Mutations in a minibinder against a bacterial BolA family protein

A helix-borne tyrosine marked the binding site on the target, a bacterial BolA family protein, also called a stress-induced morphogen. The site extended from that helix across neighbouring strands and loops, and the starting design against it was a helical minibinder of 93 residues. All structures and effects on binding described here were computed, and none was measured.

Target sequence: MFEAAEIKRLIEQGMACEFVAIEGDDGVHFTGIVVSAEFEGKPKVRQHQAVYATLGKLMGNEIHALQLQTYTPGKWAEVRTDLGF

Starting binder sequence: QSAREFMEEMRKGISGKRLIEILEDVRKKHKGKYARAIRRIKRLIRRLQKKDPGIRLEISETVVLEMFEDAANDPKLMIFVLRFLEYIVKYAQ

A model of the two together, with the target as the first chain:
């Protein structure tokens, strides 16, 4: 079992983030939103890879499943309220 | 929609069946250029489906479609997307 708060901390330590939200009530399956200016000009797959890189070997071991949504700050500003943020 | 509701909906990853359909559409659109990589991924998904016919993968349909859209005219990026999807499917095992 792993903690959503620890995933959040690792992501924030490994890359510059304007906003991170991680949920995982069962301690096994996690969902995450990551907002970062570092995503500017990068295709979606590279954005996802960058987040997974902050978690290293934990992916596929302690972190069984993590589903991501990634946004630039500009895109996030357009959608956040509609998503409940 | 509340933040909690949105996060709950995110947890519903793409089904194996739906990902196979998208992969076949990509194969046809690019006239078989990526057929070997696509066949490899489809084989892995079908293996998972034997164990769990309703298997859901740790990536949303919206994200998958965006990744392919990004790579539509970029062969190097397309190969990277296909390798990334293979990784996601392998981790579902």
């Amino acid at each position: 079992m792993f903690e959503a708060a620890e995933i959040k901390r690792l992501i924030e330590q490994g890359m510059a983030c304007e906003f991170v939200a991680i949920e995982g009530d069962d301690g096994v399956h996690f969902t995450g939103i990551v907002v970062s200016a570092e995503f500017e000009g990068k295709p979606k797959v590279r954005q996802h890879q960058a987040v997974y890189a902050t978690l290293g070997k934990l992916m596929g071991n302690e972190i069984h499943a993590l589903q991501l949504q990634t946004y630039t700050p500009g895109k996030w500003a357009e959608v956040r309220t509609d998503l409940g943020f | 929609q509340s933040a909690r509701e949105f996060m709950e909906e995110m947890r519903k990853g793409i089904s194996g069946k739906r990902l196979i359909e998208i992969l076949e559409d990509v194969r046809k659109k690019h006239k078989g250029k990526y057929a070997r990589a696509i066949r490899r991924i489809k084989r892995l998904i079908r293996r998972l489906q034997k164990k769990d016919p309703g298997i859901r993968l740790e990536i949303s349909e919206t994200v998958v479609l965006e990744m392919f859209e990004d790579a539509a005219n970029d062969p190097k990026l397309m190969i990277f997307v296909l390798r990334f999807l293979e990784y996601i499917v392998k981790y579902a095992q």

Binder helix 1 lay against the target's strands around T31 and I33, while helices 4 and 5 covered the stretch from target P43 to the tyrosine, Y52. Each round made one binder mutation in the template, meaning the best design so far, and was judged against that template.

Round 1. L77M replaced a leucine in binder helix 5 that rested against target P43. Predicted binding was reduced, and the starting design remained the template. The methionine kept P43 and also reached target V45 and R46, while binder I88 lost its contact with target Y52. That loss, or the cost of ordering a more flexible side chain, may have outweighed the longer reach.

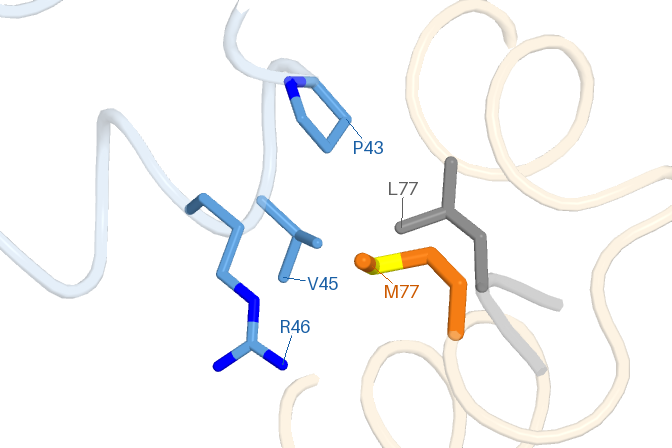
L77M is shown with the old side chain in gray, the new one in orange, and target P43, V45 and R46 in blue. Each close-up shows one of several predicted models, with close polar atoms joined by dashes; only those that persist from model to model count as bonds in the text.

Round 2. E66G removed the side chain of a glutamate in binder helix 4 that lay against target K44. The mutation was predicted to diminish binding greatly and was set aside. The variant could not be placed reliably on the target. Glycine probably gave up both packing and a favourable charge near the lysine, and it may also have loosened the helix.

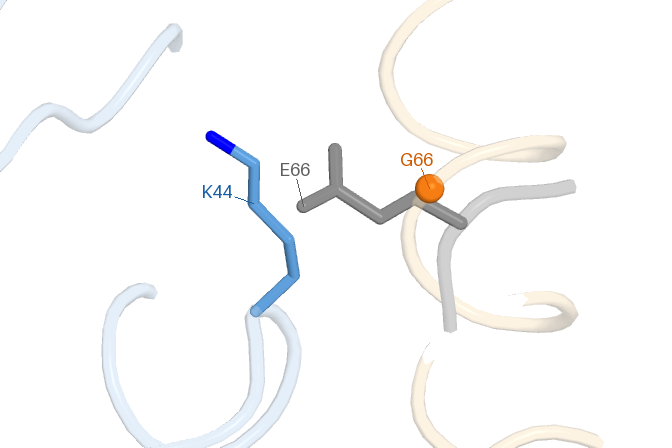
E66G is shown beside target K44.

Round 3. E66K reversed the charge of the same glutamate next to target K44. Predicted binding was sharply reduced, so the glutamate stayed. No dependable model of the complex emerged. Lysine is long enough to offer similar packing, which suggested that length alone was insufficient and that a positive charge suited the neighbourhood of K44 poorly.

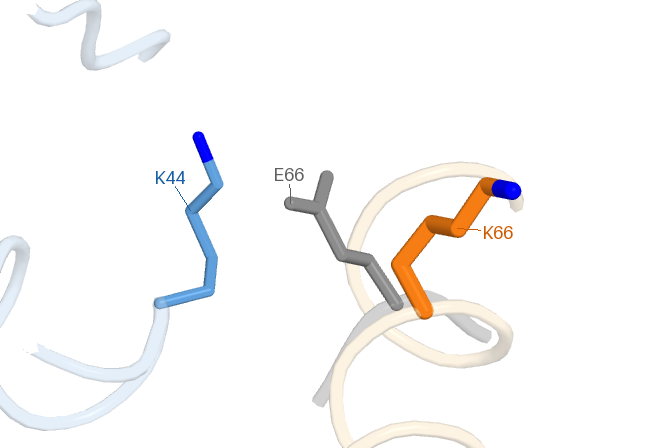
E66K is overlaid on the template's pose, next to target K44.

Round 4. F80W enlarged an aromatic residue in binder helix 5 that contacted target V45, R46 and Q49. This change was predicted to diminish binding and was not kept. Tryptophan retained V45 and Q49 but exchanged R46 for target Y52. Elsewhere, binder E58 gained target H29, and binder D70 gained packing and a hydrogen bond to the backbone of target V45. However, binder M67, L77 and F84 parted from target K44, P43 and V45, respectively. The larger ring seemed to have shifted the fit along the target helix.

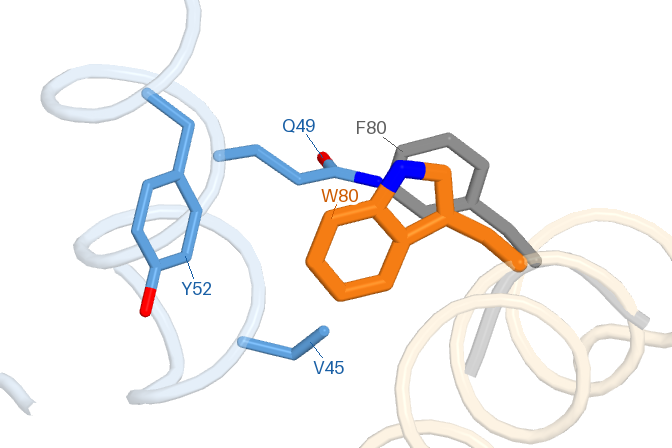
F80W is shown with target V45, Q49 and Y52, with the template superimposed on the variant's pose.

Round 5. K12H changed a lysine in binder helix 1 that only grazed target Q67. Predicted binding was essentially unchanged, and the template was retained. Histidine made the same marginal contact, so this position probably lay too far toward the edge of the interface for the exchange to matter.

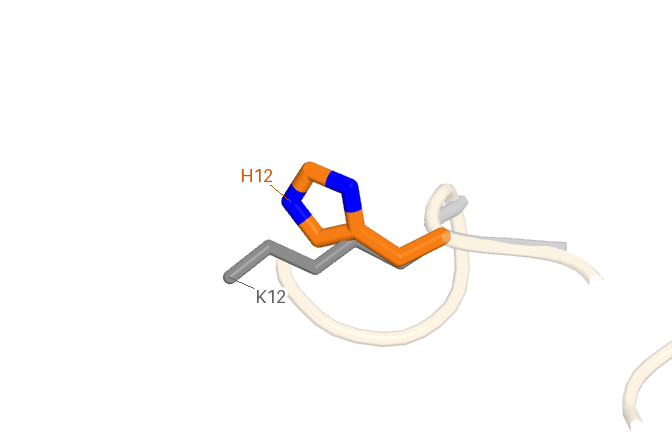
K12H is shown with no target residue near enough to be drawn.

Round 6. M7H replaced a methionine in binder helix 1 that nestled among target strand residues A21, I22, E23, T31 and I33 and loop residue F85. A large reduction in binding was predicted, and the mutation was dropped. The bound arrangement was too uncertain for contacts to be assigned. A short, polar imidazole was probably a poor match for the nonpolar surface supplied by A21, I33 and F85.

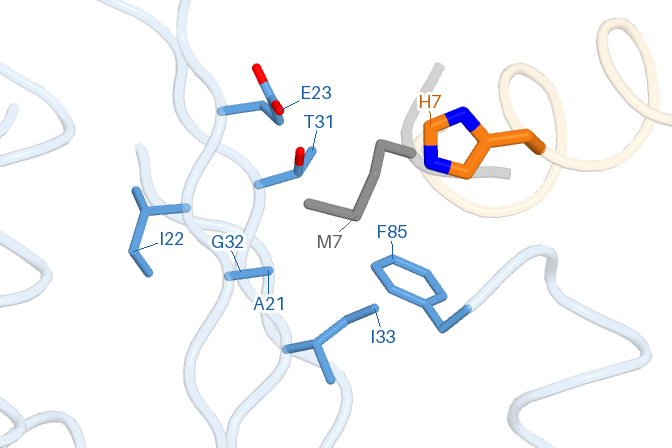
M7H is overlaid on the template's pose among target A21, I22, E23, T31, G32, I33 and F85.

Round 7. S60E altered a binder loop serine whose backbone formed a hydrogen bond to target Q67. Predicted binding stayed about the same, and serine was retained. The glutamate bonded to target Q69 instead, while Q67 took hydrogen bonds from binder E58 and the backbone of binder R11. Packing was lost between binder M10 and target I33, and between binder I88 and target Y52. These gains and losses may have cancelled.

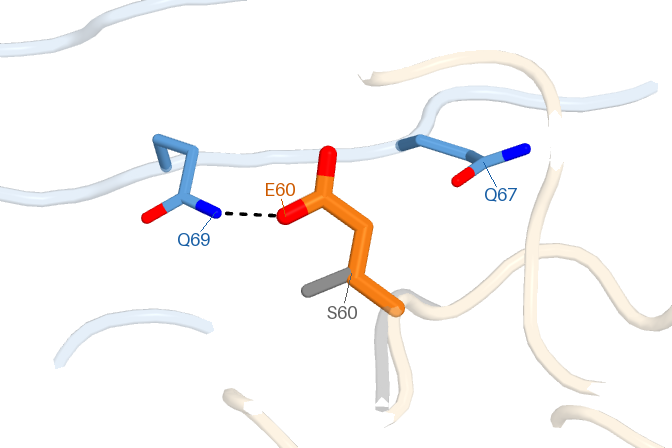
S60E is shown with target Q67 and Q69.

Round 8. F84H substituted histidine for a phenylalanine in binder helix 5 that sat against target V45, H48 and Y52. The mutation left predicted binding roughly unchanged and was not adopted. Histidine kept V45 and Y52, lost H48 and formed a hydrogen bond to target Q49, while binder Y87 and I88 no longer met Y52. The new polar contact plausibly compensated for the lost packing.

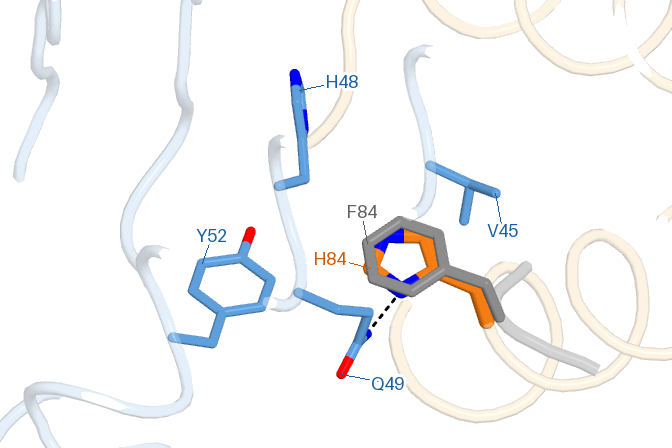
F84H is shown with target V45, H48, Q49 and Y52.

Round 9. K12R preserved the positive charge of the helix 1 lysine that brushed target Q67. No appreciable change in binding was predicted, and the template stood. Arginine likewise only skimmed Q67. Binder M10 gained target G32 and the backbone of binder R11 bonded to Q67, whereas binder I88 lost target Y52. As with histidine, the result suggested a peripheral role for position 12.

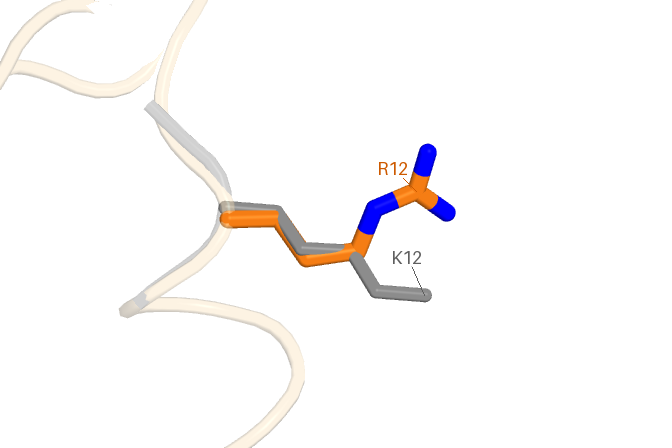
K12R is shown without target residues, as none lay close enough.

Round 10. V63Y put a tyrosine in place of a small valine in binder helix 4 that touched target H48. Predicted binding was greatly reduced, and valine was kept. The variant had no trustworthy placement on the target. One likely explanation was that the space beside H48 could accommodate a compact side chain but not a phenol ring.

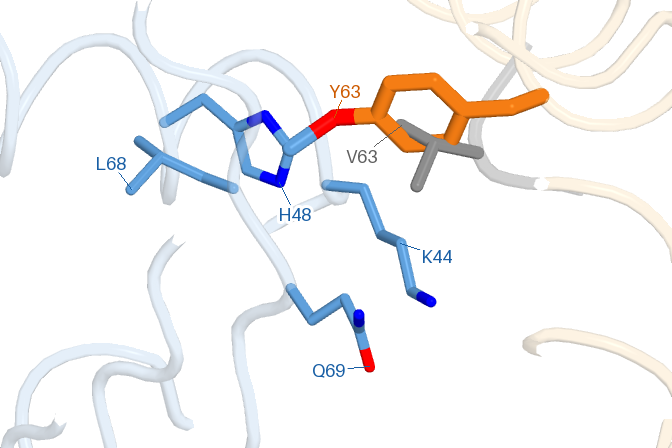
V63Y is shown with target K44, H48, L68 and Q69.

Round 11. M67S shortened a methionine in binder helix 4 that spanned target K44, V45 and H48. Serine was predicted to diminish binding severely and was not carried forward. Its contacts could not be established with confidence. A small hydroxyl side chain presumably could not replace the nonpolar surface that methionine laid across the target helix.

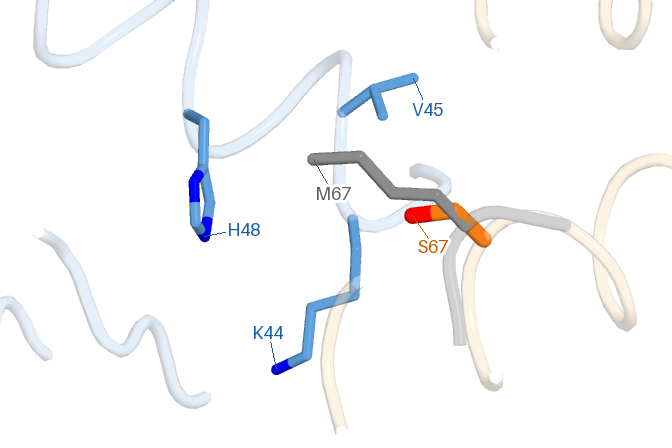
M67S is shown with target K44, V45 and H48.

Round 12. E66V introduced a branched, nonpolar residue at the helix 4 glutamate adjoining target K44. Predicted binding fell far below that of the template, which was retained. The position of the bound variant remained uncertain. Glycine, lysine and valine all lacked the carboxylate, pointing to a role for negative charge here, although the modelled contact with K44 was packing rather than a salt bridge.

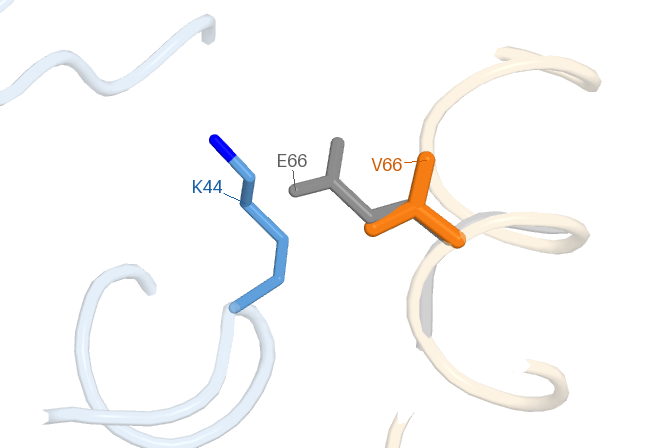
E66V is overlaid on the template's pose, beside target K44.

Round 13. M67D placed an aspartate where the helix 4 methionine met target K44, V45 and H48. The result was a steep reduction in predicted binding, and methionine stayed. No reliable complex was obtained. Although an acid might have attracted K44, both aspartate and serine were short and polar, suggesting that this position depended on reach and nonpolar packing.

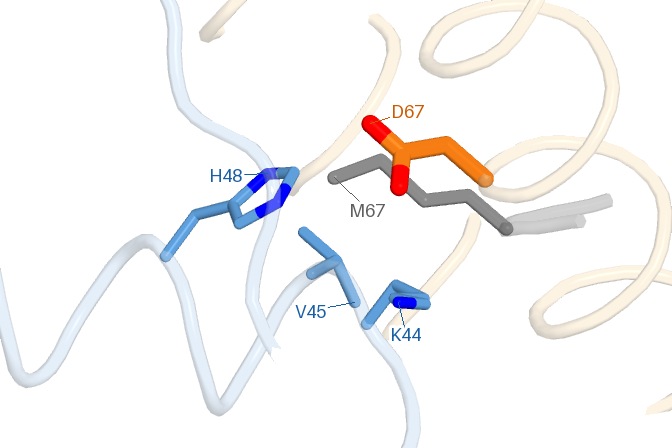
M67D is shown with target K44, V45 and H48.

Round 14. M7R brought arginine to the helix 1 position that contacted target A21, I22, E23, T31, I33 and F85. It was predicted to diminish binding greatly and was discarded. The model gave no clear placement for the binder. Any attraction to E23 was probably outweighed by the cost of setting a charged group against a largely nonpolar patch, in keeping with the result for polar histidine.

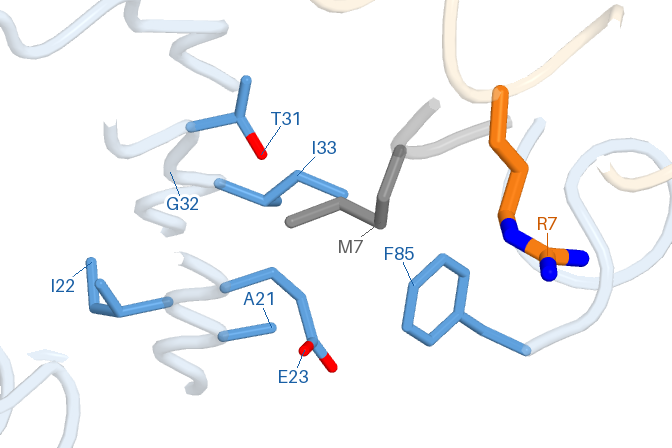
M7R is overlaid on the template's pose among target A21, I22, E23, T31, G32, I33 and F85.

Round 15. T62N changed a threonine in binder helix 4 that had no consistent contact with the target. Predicted binding was improved, and this variant became the template. Asparagine formed a hydrogen bond to Q69 on a target strand, although binder I88 lost target Y52. An amide reaches farther than the threonine hydroxyl and can both donate and accept hydrogen bonds, so its pairing with the glutamine was the likely source of the gain.

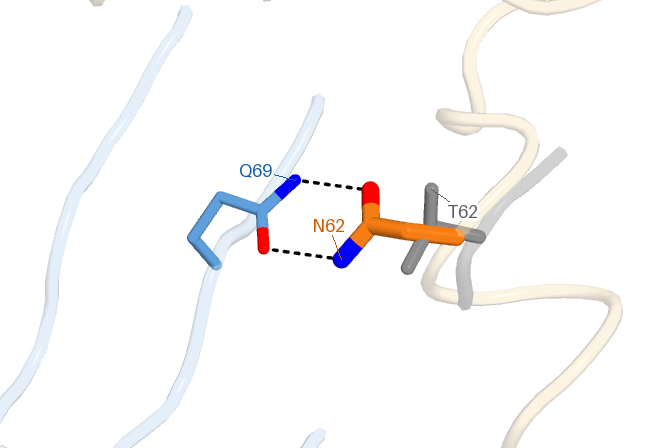
T62N is shown with target Q69.

Round 16. E58P, made in the template carrying T62N, replaced a binder loop glutamate that leaned on target A65. The mutation was predicted to boost binding and was carried forward. Proline kept the A65 contact. Binder I88 regained target Y52, and the backbone hydrogen bond between binder Q1 and target G84 disappeared. The contacts alone did not clearly explain the gain, but proline may have stiffened the loop while offering a nonpolar ring to the alanine.

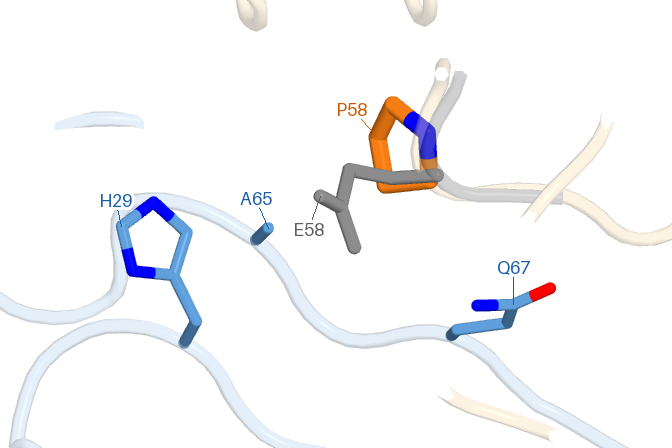
E58P is shown with target H29, A65 and Q67.

Round 17. Y91L exchanged a tyrosine in binder helix 5 that, in the template carrying T62N and E58P, touched target loop residue G60. Predicted binding was improved, and the leucine joined the template. It lay against target M59 instead of G60. An aliphatic side chain beside methionine probably made a better hydrophobic match than the phenol had made with glycine.

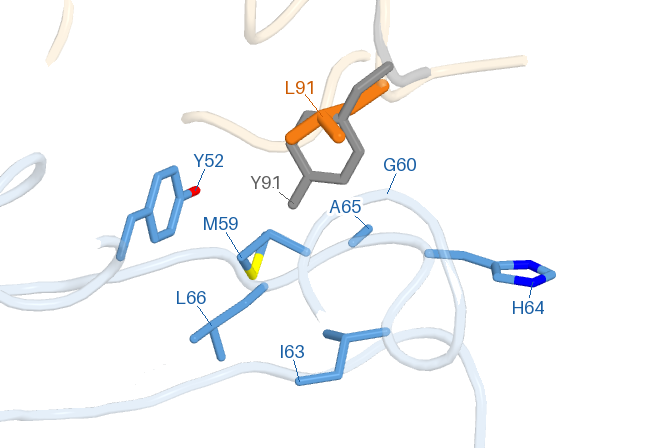
Y91L is shown with nearby target residues, including Y52, M59 and G60.

Round 18. M7Y placed a tyrosine at the helix 1 methionine, which now contacted target A21, I22, E23, T31, G32, I33 and F85. Predicted binding was about unchanged, so the template kept methionine. Tyrosine touched only E23, I33 and F85, but binder F6 gained target F85 and binder R11 formed a salt bridge with target D25. These additions may have offset the narrower coverage. Unlike histidine or arginine, the large, uncharged ring apparently supplied enough nonpolar surface for this patch.

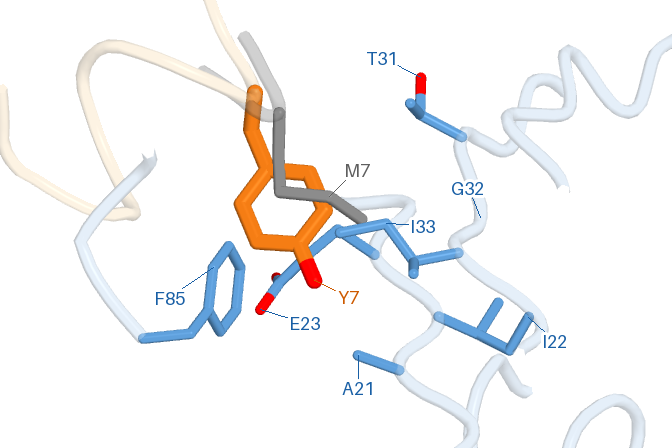
M7Y is shown among target A21, I22, E23, T31, G32, I33 and F85.

Round 19. M10L altered a methionine in binder helix 1 that rested on target T31 and Q69 and formed a hydrogen bond to target Q67 through its backbone. The mutation had little effect on predicted binding and was not adopted. Leucine preserved all of these contacts, although binder M7 lost target A21 and I22. The two similarly sized nonpolar residues appeared largely interchangeable here.

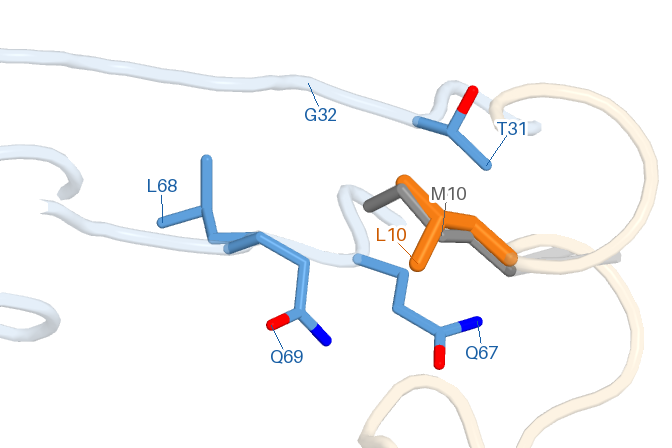
M10L is shown with target T31, G32, Q67, L68 and Q69.

The best design overall carried T62N, E58P and Y91L. Its predicted binding was greatly improved over that of the starting design, and its interface was modelled with confidence.

Final binder sequence: QSAREFMEEMRKGISGKRLIEILEDVRKKHKGKYARAIRRIKRLIRRLQKKDPGIRLPISENVVLEMFEDAANDPKLMIFVLRFLEYIVKLAQ

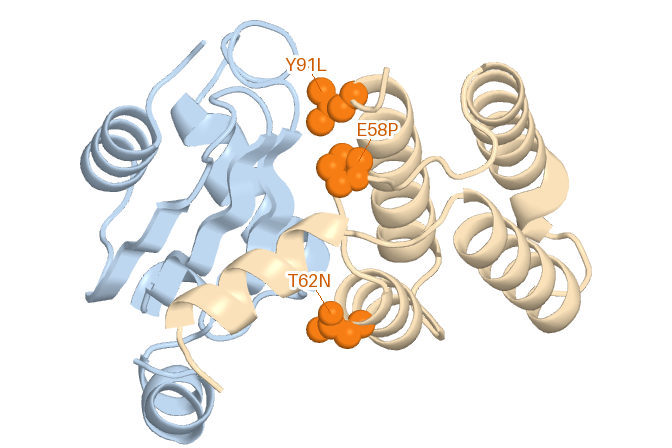
The whole final complex is shown with the target in pale blue, the binder in pale orange, and the side chains from E58P, T62N and Y91L as orange spheres.

Taken together, the predictions favoured a close fit of binder helix 4 to target K44, V45 and H48. This meant a compact valine at binder position 63, glutamate at 66 and a long, nonpolar methionine at 67. Over the target's strands, they favoured methionine or tyrosine at binder position 7, methionine or leucine at 10, proline at 58 beside target A65, and asparagine at 62 to bond with target Q69. In binder helix 5, they preferred leucine at 77, phenylalanine at 80 and leucine at 91 against target M59. Binder position 84 accepted phenylalanine or histidine, and positions 12 and 60 tolerated the changes tried. The predictions weighed against methionine at 77 and tryptophan at 80, and most heavily against histidine or arginine at 7, a bulky ring at 63, loss of the glutamate at 66, and short polar side chains at 67.